The target was an NADPH-dependent FMN reductase from Eubacteriales. Its binding site comprised an exposed β-strand and the neighbouring helices, offering backbone hydrogen bonds alongside nonpolar and charged side chains.

Target sequence: MKALVILGSPRKKMNTDLLLEEVIRGLKSKQVEVDKVELSRLKFDPCISCYACGRTGACYKKDDMTEIYSKFDNSDIIVIGSPIYFNSVTAITKAMIDRCQSFWSSKYVLHHASIDKSKKRKGLFVGVGGAKQGKEGFIGATMVMDLFFKAINTVYMDNMLIDNTDEVFVGDSKEMLTAAYEMGVRLAEE

Starting minibinder, 64 residues: MIYFQRRVKKSDIPKELLKRYTGSSKYIHAFFDLDGNYLTDDDGQLQYYDYAELTGIPDDDDDF

Co-folded model of the target and the binder:
């Protein structure tokens, strides 16, 4: 069993990264092989709306996204973690999602999905808000994730959504870290 | 605060939590606490988001 864990933080690996590391620890406790990708370390361009994937089911651009497509396909578990900026995921997370238009096109336009549809793939989104925004402050991000997980043929199992991290640092919260660890275990078992 | 949000089949939700729900969606997004209990308001009604209510697009796809 393989998991892909994507960190969408723009190079500030504080709250979101700590939660993802606990999810990873939970996954590894169940012998899941984990591949962690930090989007801030990749070099890739946003989607340019060329429409090539509407004809081929694949993005023509060759950059650090090229290896990401096969990582999605080969994984049984997908975890995306992002801080919440302006009611949604970070710009770099959204840029990665937009570059996955090829999965959407292959599935819904070409009816020949370029991702394995027979694999029972499971998805988790981890969203982190600095402000005390409440649960509704995450709906913009989870609507994005809903369509994204559909495009990559992934069962959207859960969201772990944490606010008020400007007042309560994740590293100081046993409750938050334990919840993240247990989510990793649950992803492996369910 | 820690929230969980899950897309759930409306038929699996206890009917007493849905007295104010007037939509027709097969699936809605519910919120949960750490213990796995549905989050409810002060009147005991489900706290939820309905994709069809927000977008006008039915959310009844079973092959999710």
């Amino acid at each position: 069993m393989k998991a892909l864990v994507i960190l969408g933080s723009p190079r500030k690996k504080m709250n979101t990264d700590l939660l993802l590391e606990e999810v990873i620890r939970g996954l590894k406790s169940k012998q899941v092989e984990v591949d962690k990708v930090e989007l801030s370390r990749l070099k890739f361009d946003p989607c340019i709306s060329c429409y090539a994937c509407g004809r081929t089911g694949a993005c023509y651009k060759k950059d650090d996204m090229t290896e990401i497509y096969s990582k999605f396909d080969n994984s049984d578990i997908i975890v995306i973690g992002s801080p919440i900026y302006f009611n949604s995921v970070t710009a770099i997370t959204k840029a990665m999602i937009d570059r996955c238009q090829s999965f959407w096109s292959s599935k819904y336009v070409l009816h020949h999905a370029s991702i394995d549809k027979s694999k029972k793939r499971k998805g988790l989104f981890v969203g982190v808000g600095g402000a005390k925004q409440g649960k509704e402050g995450f709906i913009g991000a989870t609507m994005v994730m809903d369509l994204f997980f559909k495009a990559i043929n992934t069962v959207y199992m859960d969201n772990m959504l944490i606010d008020n991290t400007d007042e309560v640092f994740v590293g100081d919260s046993k409750e938050m870290l334990t919840a993240a660890y247990e989510m990793g275990v649950r992803l492996a078992e369910e | 605060m820690i929230y969980f949000q899950r897309r759930v089949k409306k038929s699996d939700i206890p009917k007493e939590l849905l007295k104010r729900y007037t939509g027709s969606s097969k699936y809605i997004h519910a919120f949960f606490d750490l213990d796995g209990n549905y989050l409810t308001d002060d009147d005991g009604q489900l706290q939820y988001y309905d994709y069809a209510e927000l977008t006008g697009i039915p959310d009844d796809d079973d092959d999710f």

In the starting model, the binder's first strand paired with the target through backbone hydrogen bonds from binder Met1, Tyr3 and Gln5 to target Asp163, Leu161 and Asn159. A binder helix rested against target Met143.

All structures and outcomes were computed rather than measured, with each effect judged by comparing predicted interfaces. Every trial made swaps in the parent, meaning the best binder so far.

## Trial 1: Arg6 to His

In the computational screen, Arg6 to His was predicted to weaken binding. Arginine, on the binder's first strand, had formed a salt bridge with target Asp158. The shorter, mostly neutral histidine made a hydrogen bond there instead, perhaps a poorer match for the carboxylate. The parent was retained.

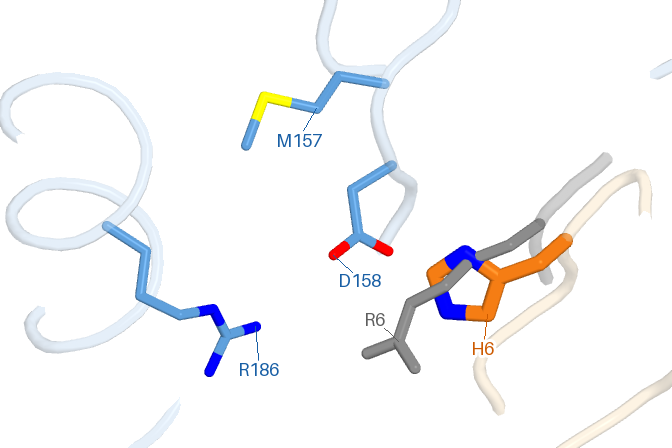
Arg6 to His near target Met157, Asp158 and Arg186, with the old side chain gray, the new one orange and target residues blue. Throughout, dashed lines are the polar contacts of just the one model drawn; some don't hold up in repeat predictions, and the text doesn't count them.

## Trial 2: Phe64 to Trp

Carrying Phe64 to Trp, the binder was predicted to bind much like the parent. The terminal phenylalanine had only grazed target Thr154 and Val155, whereas the larger indole rested on Val155. That contact brought no evident benefit, and the swap was dropped.

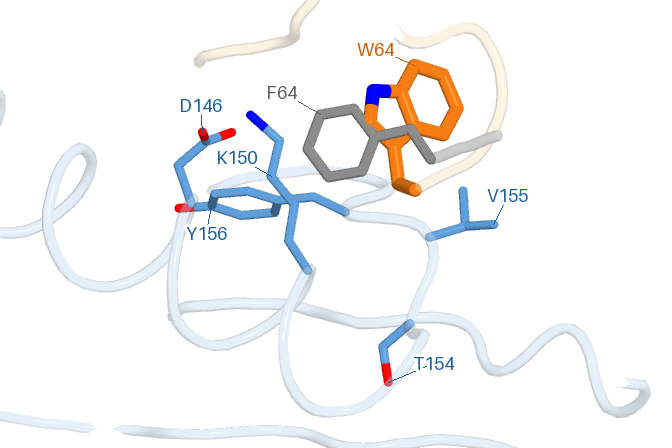
Phe64 to Trp near target Thr154, Val155 and Tyr156.

## Trial 3: Phe4 to Tyr

Given Phe4 to Tyr, the binder was expected to bind worse. The first-strand ring still met target Met160 and Met183 but left Asp158, and binder Gln5 lost its backbone pairing with target Asn159. A hydroxyl may have been awkward beside the nonpolar methionines, disturbing the strand. The parent stood.

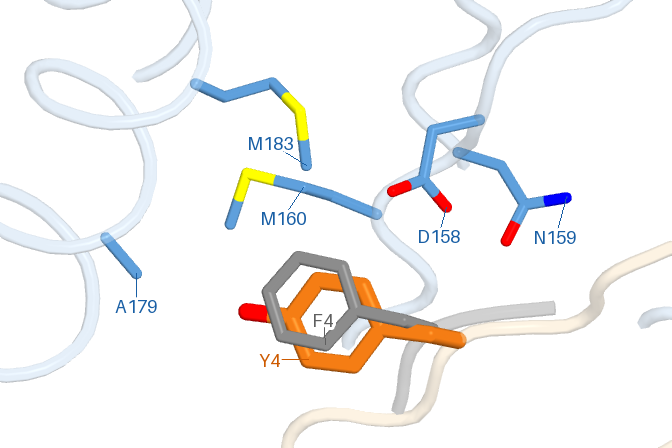
Phe4 to Tyr near target Asp158, Met160 and Met183.

## Trial 4: Lys10 to Arg

Next to the parent, the Lys10 to Arg variant was predicted to bind far better. Neither residue made a steady target contact from this loop position. Elsewhere, binder Tyr3 gained a hydrogen bond to target Asp163, and binder Ile2 replaced Phe4 against target Met160, while binder Gln5 lost a hydrogen bond to target Thr142. These mixed changes suggested an indirect effect but did not explain its size. The variant became the parent.

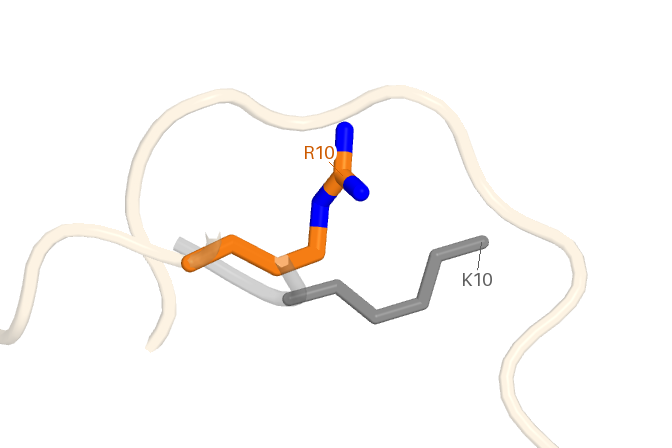
Lys10 to Arg, with no target residue close enough to draw.

## Trial 5: His29 to Trp

His29 to Trp was flagged as probably indistinguishable from the parent in predicted binding. From the binder's second strand, both rings lay against target Tyr156 and hydrogen-bonded to its backbone. Each has a ring NH, which may have let them fill the same role. Histidine stayed.

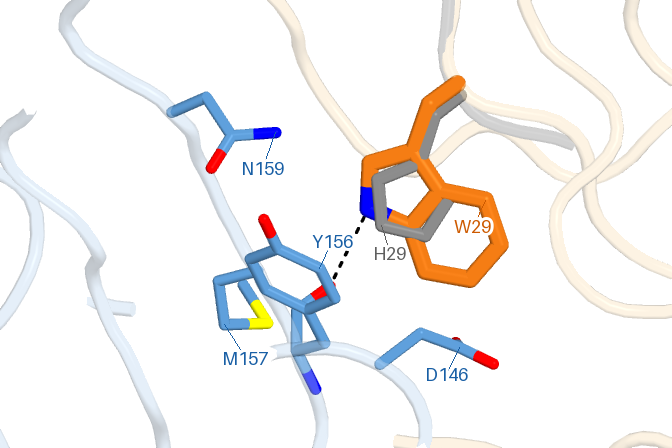
His29 to Trp near target Tyr156, Met157 and Asn159.

## Trial 6: Leu54 to Gly and Asp63 to Asn

Together, Leu54 to Gly and Asp63 to Asn were predicted to leave binding essentially unchanged. The helical leucine had only brushed target Ile139 and Met143 in this parent, so there may have been little packing to lose. In the binder's tail, asparagine made closer contact with target Lys120. The separate effects were unresolved, and neither swap was kept.

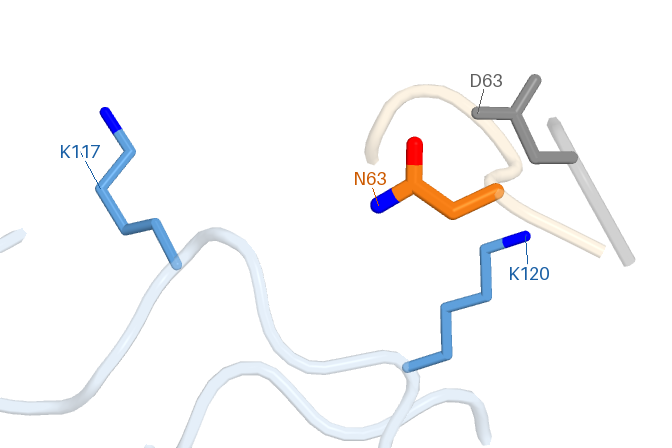
Asp63 to Asn near target Lys117 and Lys120.

## Trial 7: Ile2 to Trp and Leu39 to Tyr

With Ile2 to Trp and Leu39 to Tyr, the binder roughly matched the parent in modelled binding. On the first strand, tryptophan preserved contacts with target Met160, Ile162 and Met176 and exchanged Glu175 for Ala179, suggesting room for a larger hydrophobic group. The loop leucine had skimmed target Lys135, and tyrosine found no lasting partner. Both swaps were set aside.

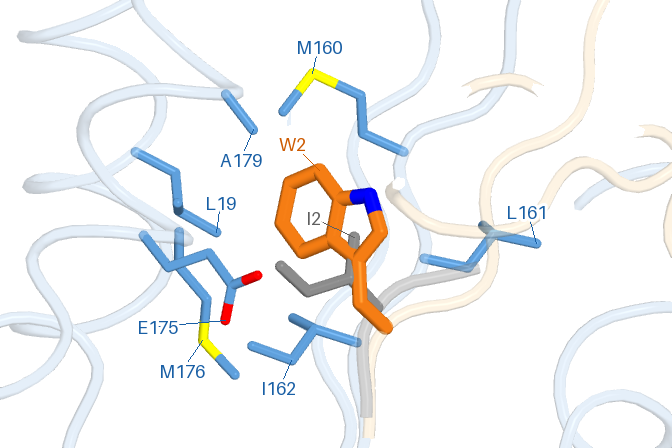
Ile2 to Trp near target Met160, Ile162, Met176 and Ala179.

## Trial 8: Gln5 to Asn

Once given Gln5 to Asn, the binder was expected to bind far worse. Glutamine had held target Asn159 through backbone pairing, packing and a side-chain hydrogen bond. Asparagine lost these, keeping only a separate backbone-mediated bond, and the binder shifted on the target. Its amide, one methylene closer to the main chain, probably could not reach as well. Glutamine was retained.

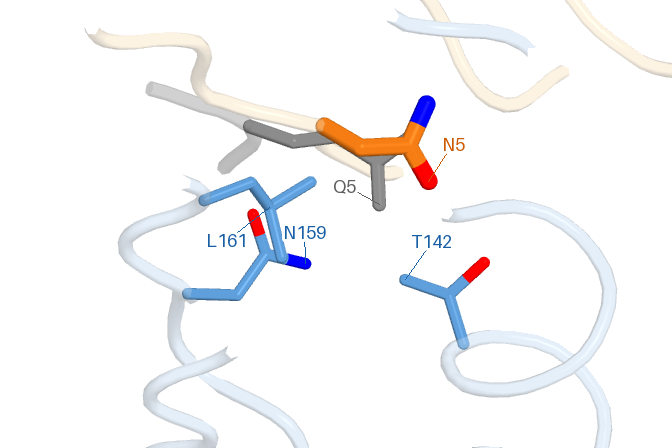
Gln5 to Asn near target Thr142, Asn159 and Leu161.

## Trial 9: Tyr51 to Phe

Compared with the parent, the Tyr51 to Phe variant was predicted to bind about equally well. Removing the hydroxyl from this helix residue cost a hydrogen bond to target Thr142, but the ring still lay against target Thr142, Met143, Asp146 and Tyr156. The hydroxyl therefore seemed dispensable. The parent was unchanged.

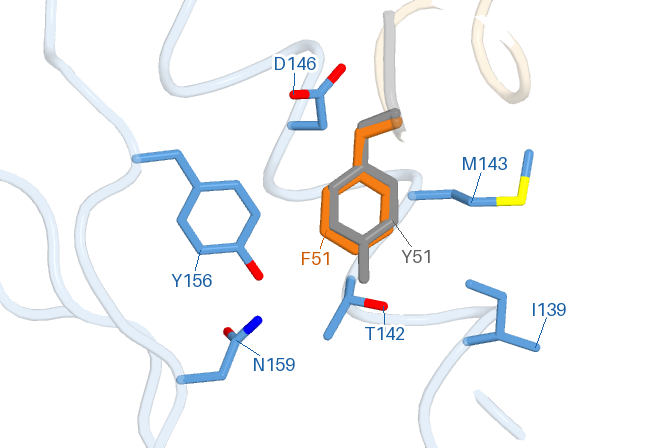
Tyr51 to Phe near target Thr142, Met143, Asp146 and Tyr156.

## Trial 10: Phe4 to Gln and Arg7 to Gln

The pair Phe4 to Gln and Arg7 to Gln was flagged by the prediction as probably far looser than the parent. Phenylalanine had covered target Ala179 and Met183, while arginine lay along target Val155, Tyr156 and Met157, pairing with the last through its backbone. The variant could not be placed reliably on the target and was discarded. Lost packing along the first strand was a plausible cause, although neither swap could be blamed alone.

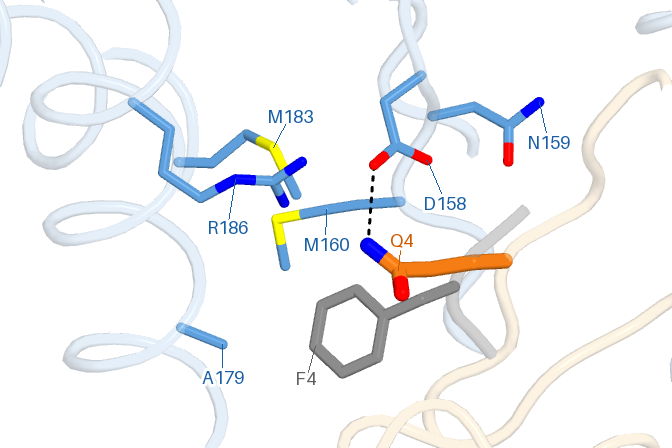
Phe4 to Gln near target Met160, Ala179 and Met183.

## Trial 11: Tyr51 to Phe and Asp60 to Glu

In the screen, Tyr51 to Phe with Asp60 to Glu was predicted to make little difference to binding. The ring again kept its packing, and glutamate preserved the binder loop's salt bridge to target Lys107. Either acidic side chain apparently reached the lysine. Neither swap was carried forward.

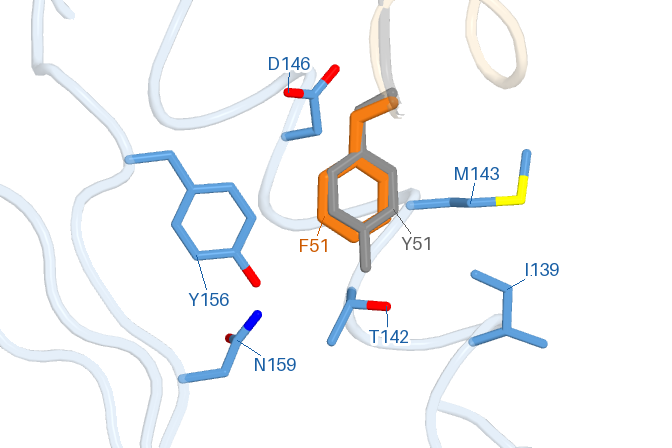
Tyr51 to Phe beside target Ile139, Thr142, Met143 and Tyr156.

## Trial 12: Met1 to Lys and Phe31 to Met

Carrying Met1 to Lys and Phe31 to Met, the binder had about the same computed affinity as the parent. Its first residue bonded to target Asp163 through the backbone, which lysine could also supply. On the second strand, methionine took over phenylalanine's contact with target Lys135. Binder Tyr3 lost its hold on target Asp163 without evident net cost. The parent remained.

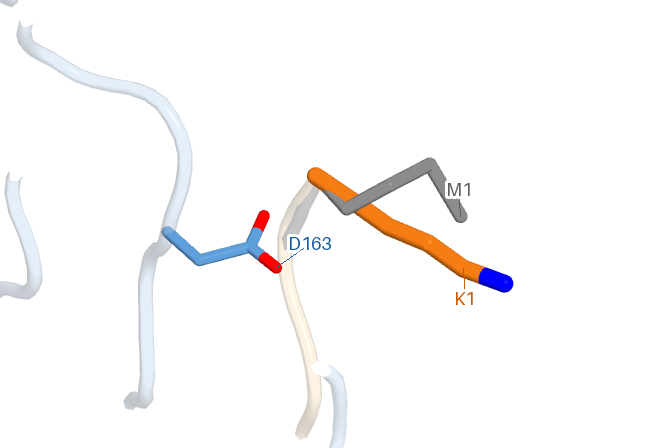
Met1 to Lys near target Asp163.

## Trial 13: Phe4 to Leu

Given Phe4 to Leu, the binder was expected to bind better. Phenylalanine had touched target Ala179 and Met183, whereas leucine settled on target Met160. Binder Leu54 and Thr55 also gained contact with target Met143, although binder Ile2 lost some packing. Taken with the tyrosine result, this suggested that a smaller, fully nonpolar side chain seated the binder more comfortably. Leu4 joined Arg10 in the parent.

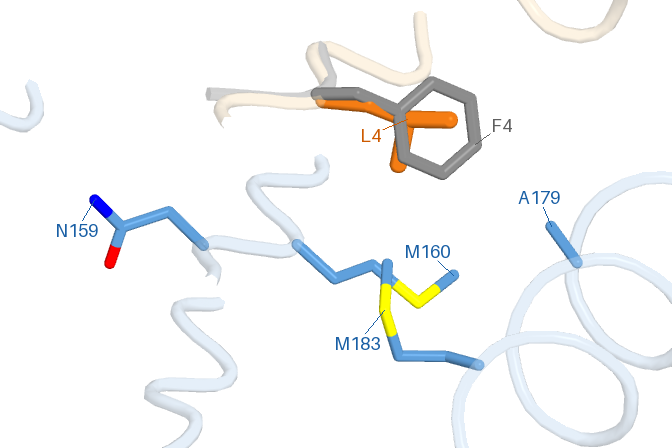
Phe4 to Leu near target Met160, Ala179 and Met183.

## Trial 14: Leu18 to Met

Next to the parent, the Leu18 to Met variant was predicted to bind far worse. Neither loop residue steadily touched the target, yet binder Tyr3, Gln5 and Arg7 lost packing against target Asp163, Asn159 and Met157, respectively. Direct contacts offered no explanation, though leucine may have supported the binder's own fold. The swap was rejected.

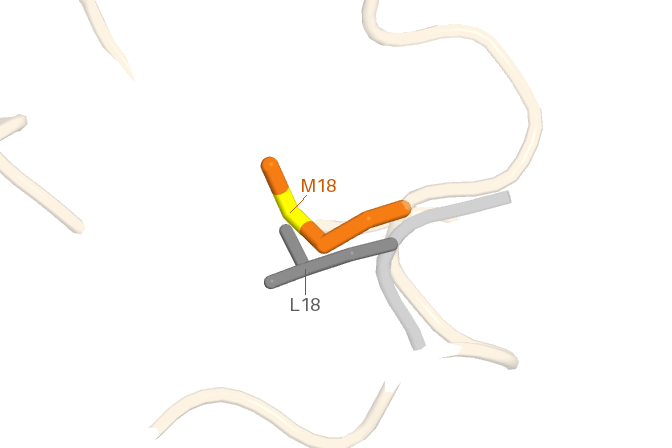
Leu18 to Met, with no target residue near enough to show.

## Trial 15: Gln5 to Tyr

Gln5 to Tyr was flagged as probably much looser than the parent in modelled binding. Backbone pairing with target Asn159 survived, and the ring reached target Leu161, but the side-chain hydrogen bond to Asn159 disappeared, as did one from binder Gln47 to target Lys135. Together with the asparagine result, this pointed to a need for an amide with glutamine's reach. Glutamine stayed.

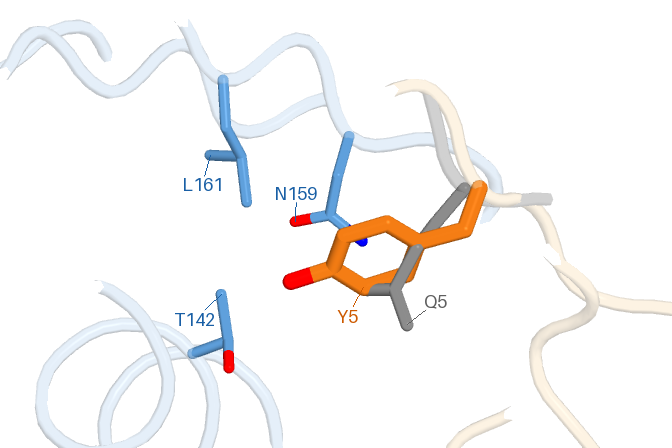
Gln5 to Tyr near target Thr142, Asn159 and Leu161.

## Trial 16: Phe32 to Ile and Tyr49 to Thr

In combination, Phe32 to Ile and Tyr49 to Thr were predicted to strengthen binding. Position 32, on the binder's second strand, had no steady target contact before or after. At loop position 49, threonine only grazed target Ile139, where tyrosine had packed. Binder Ile2 regained target Ile162 and binder Tyr51 gained a hydrogen bond to target Asn159, while binder Arg6 lost its salt bridge to target Asp158. The smaller side chains may have let neighbours settle, but neither was tested alone. Both entered the parent.

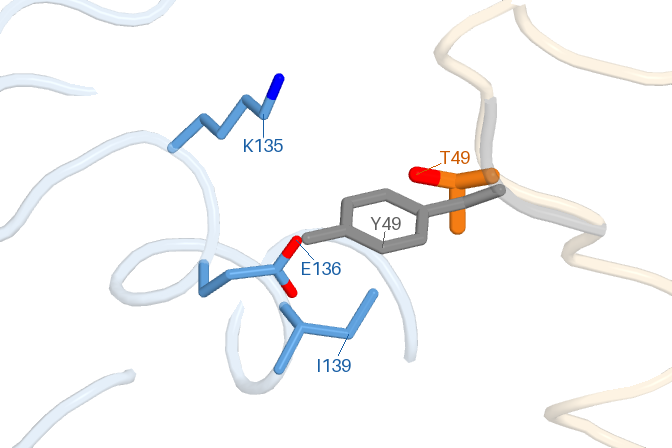
Tyr49 to Thr near target Lys135, Glu136 and Ile139.

## Trial 17: Asp63 to Gln

Bearing Asp63 to Gln, the binder was predicted to bind like the parent. Aspartate had made only glancing contact with target Lys120, and glutamine merely brushed target Lys117 and Lys120. Charge at this tail position seemed to matter little, and aspartate was kept.

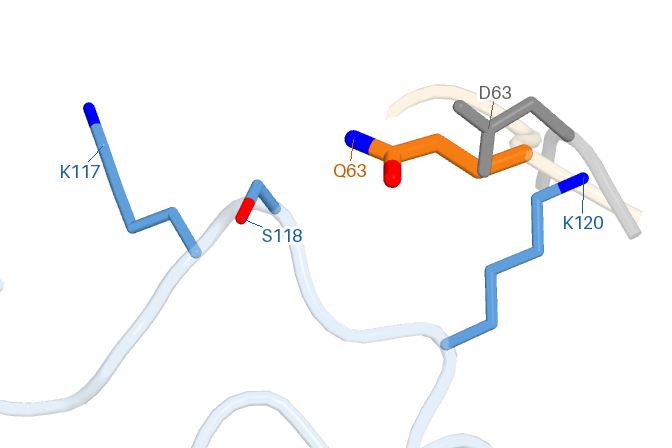
Asp63 to Gln near target Lys117, Ser118 and Lys120.

## Trial 18: Ile57 to Phe and Asp60 to Glu

Given Ile57 to Phe and Asp60 to Glu, the binder was expected to bind about as before. In this loop, phenylalanine kept the packing against target Trp104, Tyr108 and Leu147 but held target Lys150 only through a backbone hydrogen bond. Glutamate maintained the salt bridge to target Lys107 and added a hydrogen bond to Tyr108. Conserving hydrophobicity and charge apparently sufficed, and neither swap was adopted.

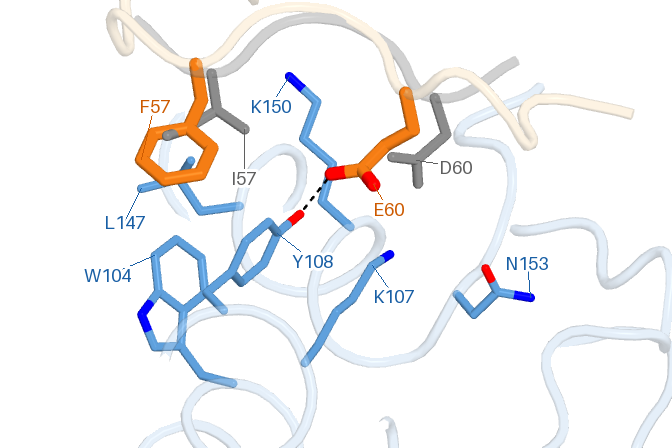
Ile57 to Phe and Asp60 to Glu near target Trp104, Lys107, Tyr108, Leu147 and Lys150.

## What the predictions favored

The best design carried Phe4 to Leu, Lys10 to Arg, Phe32 to Ile and Tyr49 to Thr, and was predicted to bind far better than the start.

Final sequence: MIYLQRRVKRSDIPKELLKRYTGSSKYIHAFIDLDGNYLTDDDGQLQYTDYAELTGIPDDDDDF

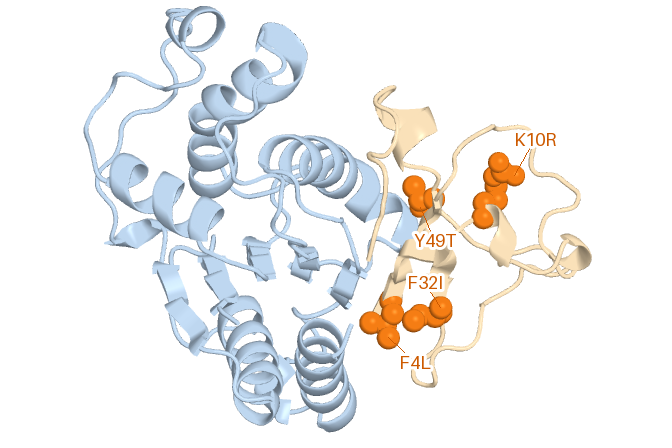
The final complex, with the target pale blue, the binder pale orange and side chains that differ from the start as orange spheres.

The predictions favored a binder strand paired with target Met157, Asn159, Leu161 and Asp163. Along that binder strand, they favored a compact hydrophobic residue at position 4 against target Met160 and glutamine at position 5 against target Asn159. A hydrophobic residue at position 2, Tyr3 and Arg7 supplied further packing.

Beyond the strand, the favored models placed binder rings at positions 29 and 51 against target Tyr156, binder Leu54 and Thr55 over target Met143, a hydrophobic residue at binder position 57 beside target Trp104 and Leu147, and an acid at binder position 60 opposite target Lys107. Binder residues with little or no target contact also counted, with Arg10, Leu18 and the combination of Ile32 and Thr49 preferred.

The predictions argued against tyrosine at binder position 4, glutamine at positions 4 and 7 together, asparagine or tyrosine at 5, histidine at 6 and methionine at 18. Larger rings at the periphery and extra contacts from the tail brought no predicted gain.